Researcher: The target is Coenzyme PQQ synthesis D from Desulfatibacillum, at a site made of helices, strands and loops. The binder is a nanobody, and each chain is numbered sequentially.

Target: MKSHRKKGRAGASDKKQETALISREEALAVVPMKNRDVVETRLESGDVVLEYPVTVRPFIAGIMKRIGRKAPPVQIKRIQLDALGTATWDMIDGEKSVGRLIKAFAGQYRLHPKEAETSVTQFIRELGKRGLIGLS

Starting nanobody: DVQLVESGGGVVQPGGSLRLSCVASGYTSSIYLMGWYRQAPGKEREKVAHINRNGGTNYADSAKGRFTISRDESKNTVYLQMNSLRPEDTAAYYCRADTGFTSPGYWGQGTLVTVSS

How do they meet?

Modeller: All structures and binding outcomes here are computed, not measured. The binder's CDR3 runs along target Q80 to A83, while CDR1 and CDR2 meet the surface around target Y109 to S119.

Researcher: What's the verdict on N54F/F101M?

Modeller: Favourable: predicted binding improves, and both mutations carry forward. In CDR2, position 54 trades a hydrogen bond to target E115 for packing against L111 and E115. In CDR3, flexible methionine keeps phenylalanine's backbone bond to target D82 and its largely hydrophobic pocket, including L84, F105 and F123. Binder Y32 loses its hydrogen bond to target S119. Neither mutation can be credited alone.

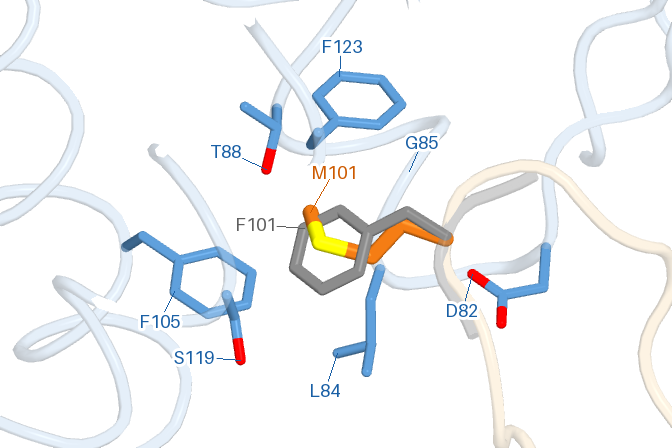
F101M is shown with the old side chain gray, the new one orange, and target residues including D82, L84, F105 and F123 blue. These views use one predicted model apiece and draw its polar contacts as dashes; the text follows the consensus of the predictions, so the two can differ.

Researcher: How's binding affected by G56A?

Modeller: It isn't, really, in the prediction, so G56 stays. The added CDR2 methyl rests against target R110, which glycine only grazes, but apparently contributes little.

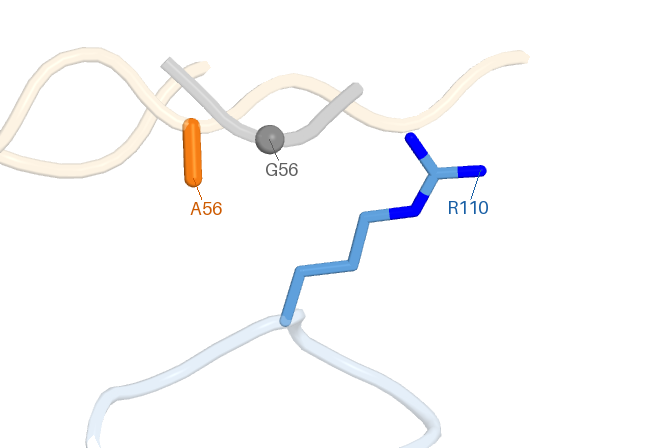
G56A is shown beside target R110.

Researcher: Does G105P at least match the best design so far?

Modeller: No, its predicted binding falls short. This CDR3 position goes from brushing target D82 to brushing D47 and Q80. Binder L33, N52 and D98 lose contacts with target Y109, R110 and L84, respectively, so proline's rigid ring may shift how the binder sits.

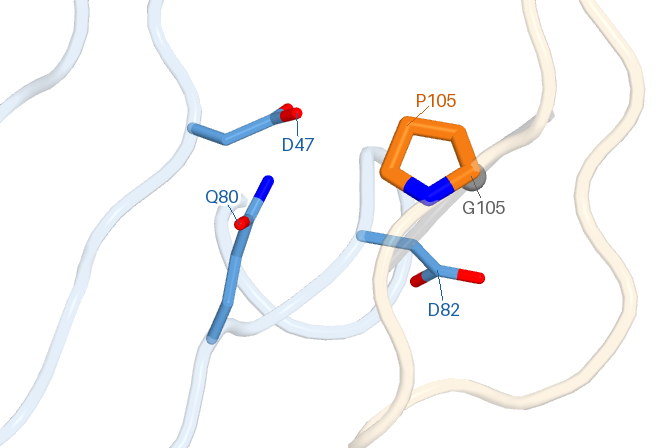
G105P is shown with target D47, Q80 and D82.

Researcher: Does Y32T/S103I sacrifice binding strength?

Modeller: Yes, predicted strength drops. In CDR1, threonine still lies against target L84, as tyrosine does. In CDR3, isoleucine loses serine's backbone bond to target D82 and only skims Q80 to D82. That loss may matter, but either mutation could be responsible.

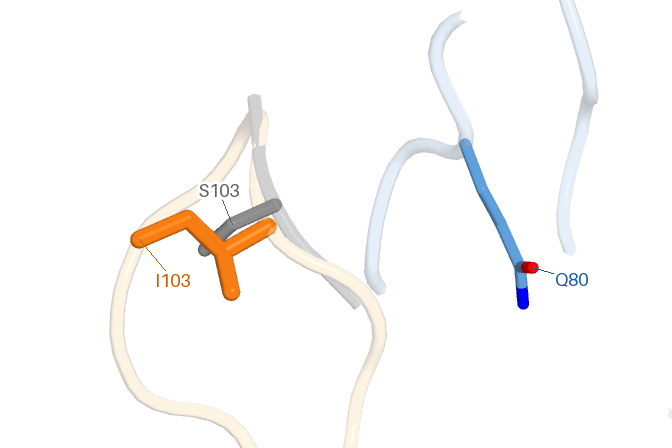
S103I is shown beside target Q80.

Researcher: Will G100S let the binder engage the target more strongly?

Modeller: No, about as strongly in the model, so it isn't adopted here. Glycine's backbone hydrogen bond from CDR3 to target D82 becomes a glancing contact, and binder D98 comes off target L84. The contacts don't explain why this costs so little.

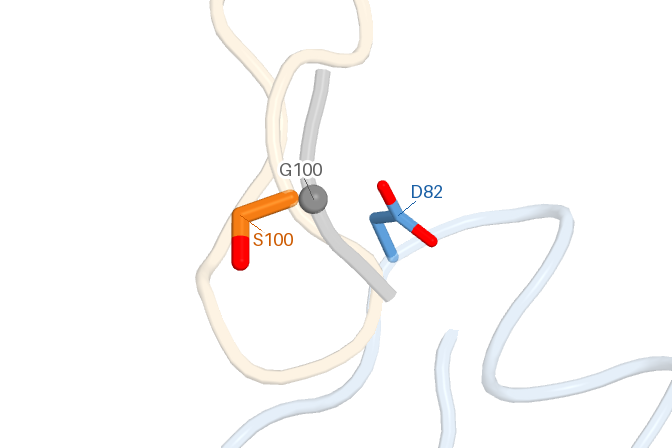
G100S is shown beside target D82.

Researcher: How should S103R rank against the best design so far?

Modeller: Level in predicted binding, so S103 stays. Arginine keeps the backbone bond to target D82 and adds one to Q80, while binder D98 loses its packing against target L84. These bonds use main-chain atoms, which may be why such a different side chain is tolerated.

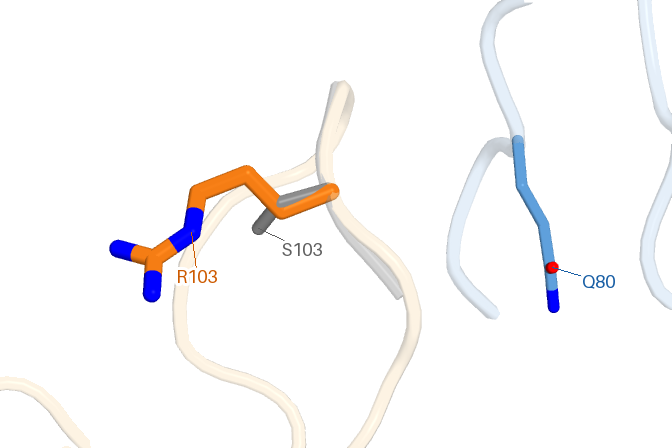
S103R is shown beside target Q80.

Researcher: What's the verdict on R53Y/T102G?

Modeller: Unfavourable, with far weaker predicted binding. The variant can't be placed reliably, so its contacts are unknown. Tyrosine removes the charge behind CDR2's salt bridge to target E115, and glycine removes the CDR3 side chain lying against target I79 and F123. Either loss could be costly.

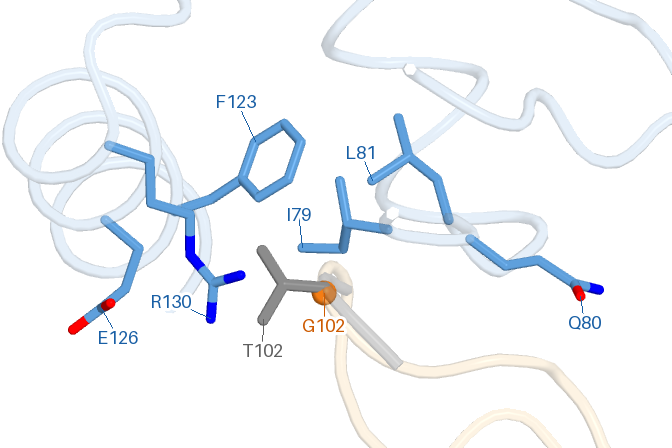
T102G is shown with target residues including I79, F123 and E126.

Researcher: How's binding affected by F54I?

Modeller: Negatively, the prediction says. Phenylalanine packs against target L111 and E115, whereas isoleucine makes no consistent contact. It is hydrophobic too, but its shorter, branched shape probably reaches that surface poorly.

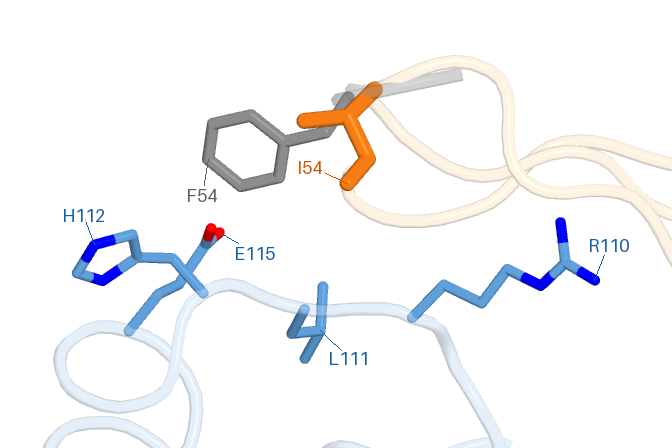
F54I is shown with target R110, L111, H112 and E115.

Researcher: Does F54M/P104N clear the bar set by the best design so far?

Modeller: No, its predicted binding falls far short, and no dependable binding geometry emerges. It replaces both the aromatic ring against target L111 and E115 and the CDR3 proline against target Q80 with more flexible residues. The two effects can't be separated.

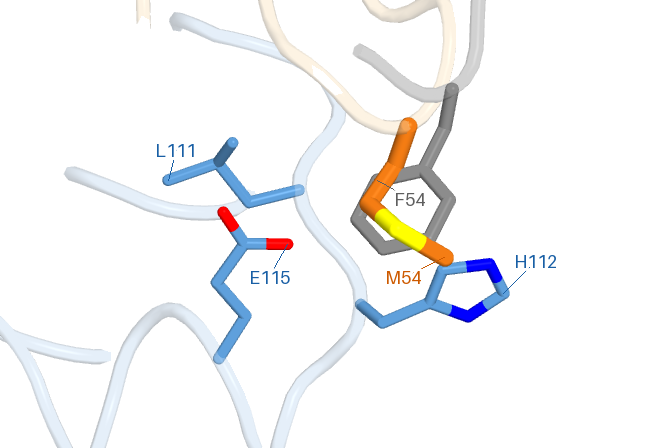
F54M is shown with target L111, H112 and E115.

Researcher: Does F54W sacrifice binding strength?

Modeller: Yes, modelled strength is sacrificed. Yet tryptophan keeps the packing against target L111 and E115, and adds packing and a hydrogen bond with H112. The contacts don't explain the decline, and more of them needn't mean a better design.

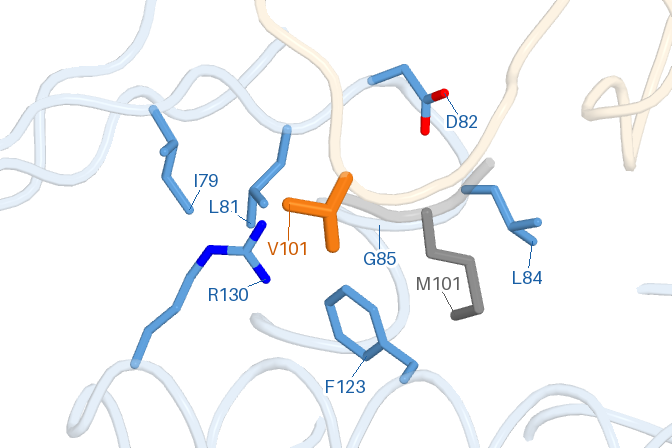
M101V is shown with target residues including D82, L84 and F123.

Researcher: Before we continue, R96T/M101V belongs ahead of F54W. Does that pair sacrifice strength?

Modeller: Yes, a great deal of predicted strength, and the model settles on no trustworthy complex. Threonine can't reproduce the salt bridge from CDR3's R96 to target D47. Valine is shorter than methionine and may underfill the pocket around target L84, F105 and F123. Neither mutation is isolated, and neither this variant nor the F54W that follows it carries forward.

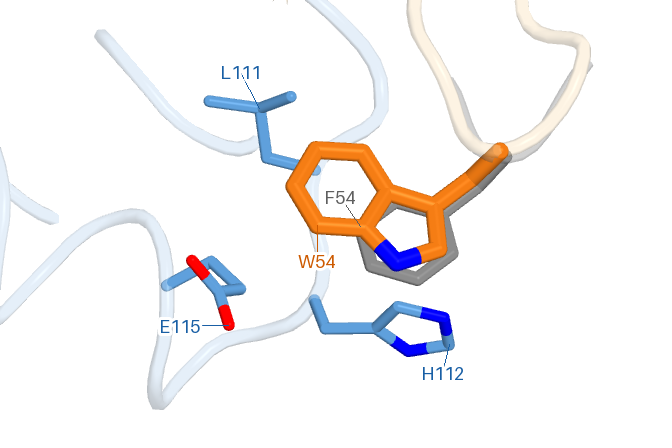
F54W is shown with target L111, H112 and E115.

Researcher: How should P104L rank against the best design so far?

Modeller: Far below it in predicted binding, with no reliable placement on the target. Proline rests against target Q80, next to the binder's backbone bonds with D82. Its ring may hold CDR3 in shape, or leucine may be too bulky there.

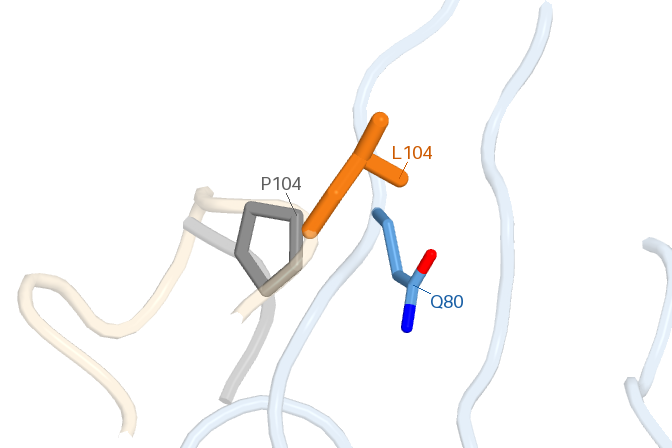
P104L is shown beside target Q80.

Researcher: What's the verdict on F54R/G105Y?

Modeller: Unfavourable, with far weaker predicted binding and an uncertain pose. A charged side chain replaces the ring against target L111 and E115, and a large ring replaces the glycine near target D82. Lost packing or a crowded CDR3 could each contribute.

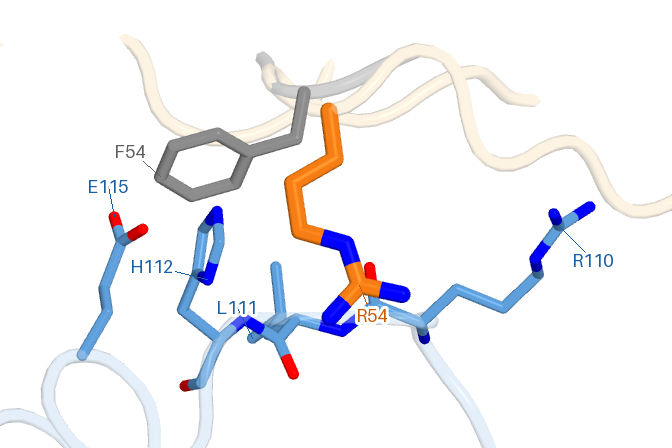
F54R is laid onto the earlier design's pose, with target R110, L111, H112 and E115.

Researcher: How's binding affected by Y32R?

Modeller: Positively, in the prediction, and it carries forward. Arginine keeps the packing against target L84 and adds a hydrogen bond to S119, although binder T102 loses contact with target I79. Its long carbon stem and polar tip plausibly suit a spot where a leucine lies near a hydroxyl group.

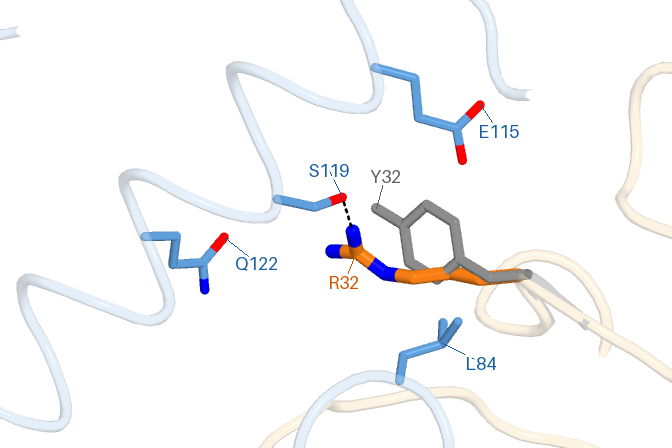
Y32R is shown with target L84, E115, S119 and Q122.

Researcher: Is P104A at least as good as the best design so far?

Modeller: No, it is predicted to bind more weakly. Alanine still packs against target Q80 and even gains a backbone bond to it, but binder T102 comes away from target E126. This fits the idea that proline helps shape the loop.

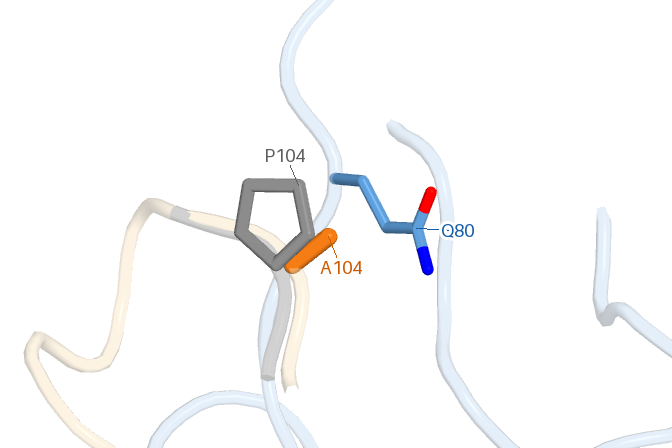
P104A is shown beside target Q80.

Researcher: With R32 in place, will G100S let the binder engage the target more strongly?

Modeller: Yes, more strongly as modelled, and it is kept. This time serine preserves the backbone hydrogen bond to target D82, while binder D98 and T102 lose packing against target L84 and L81, respectively. The two G100S variants differ only at position 32, so the benefit seems to depend on R32, though the contacts don't show why serine beats glycine.

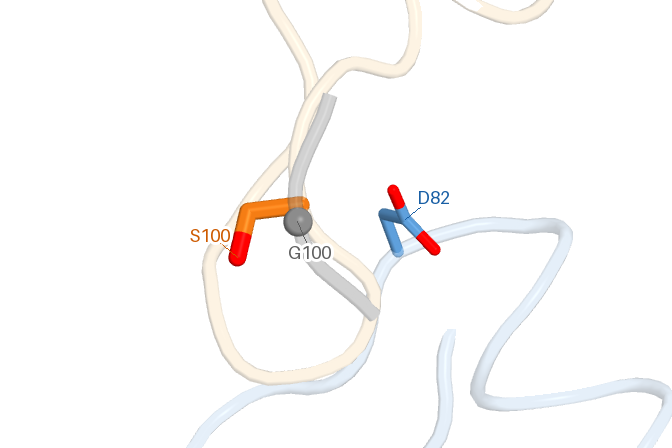
G100S is shown beside target D82.

Researcher: Which design is best overall?

Modeller: The one carrying Y32R/N54F/G100S/F101M. Its predicted binding is far better than the starting nanobody's, and its interface is modelled with confidence.

Final nanobody: DVQLVESGGGVVQPGGSLRLSCVASGYTSSIRLMGWYRQAPGKEREKVAHINRFGGTNYADSAKGRFTISRDESKNTVYLQMNSLRPEDTAAYYCRADTSMTSPGYWGQGTLVTVSS

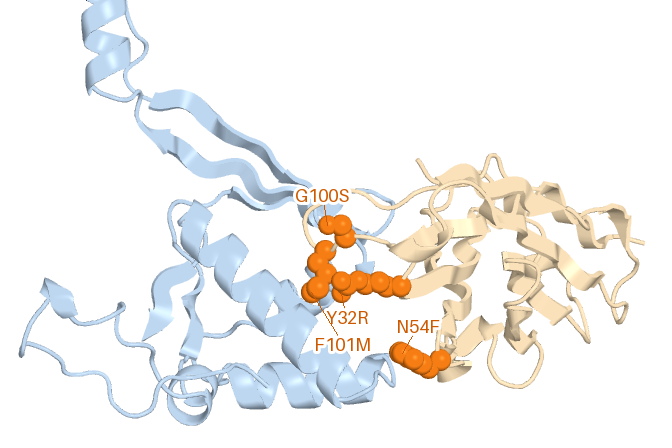
The final complex is shown with the target pale blue, the binder pale orange and the side chains changed from the start as orange spheres.

Researcher: What does this target want from a binder?

Modeller: The predictions favour a CDR3 whose backbone, at positions 100, 101 and 103, hydrogen-bonds along target Q80 to D82, with a sizeable hydrophobic side chain at 101 among target L84, F105 and F123. They favour arginine at binder 32, reaching target L84 and S119, and serine at 100 alongside it. Binder R53 and R96 supply salt bridges to target E115 and D47, though neither is changed alone.

At binder 54, phenylalanine is preferred to isoleucine or tryptophan, even though it has no steady contact in the final model. Position 103 accepts serine or arginine. The predictions favour keeping binder P104 and G105, and avoiding changes likely to reshape that end of CDR3, especially leucine at 104 or proline at 105.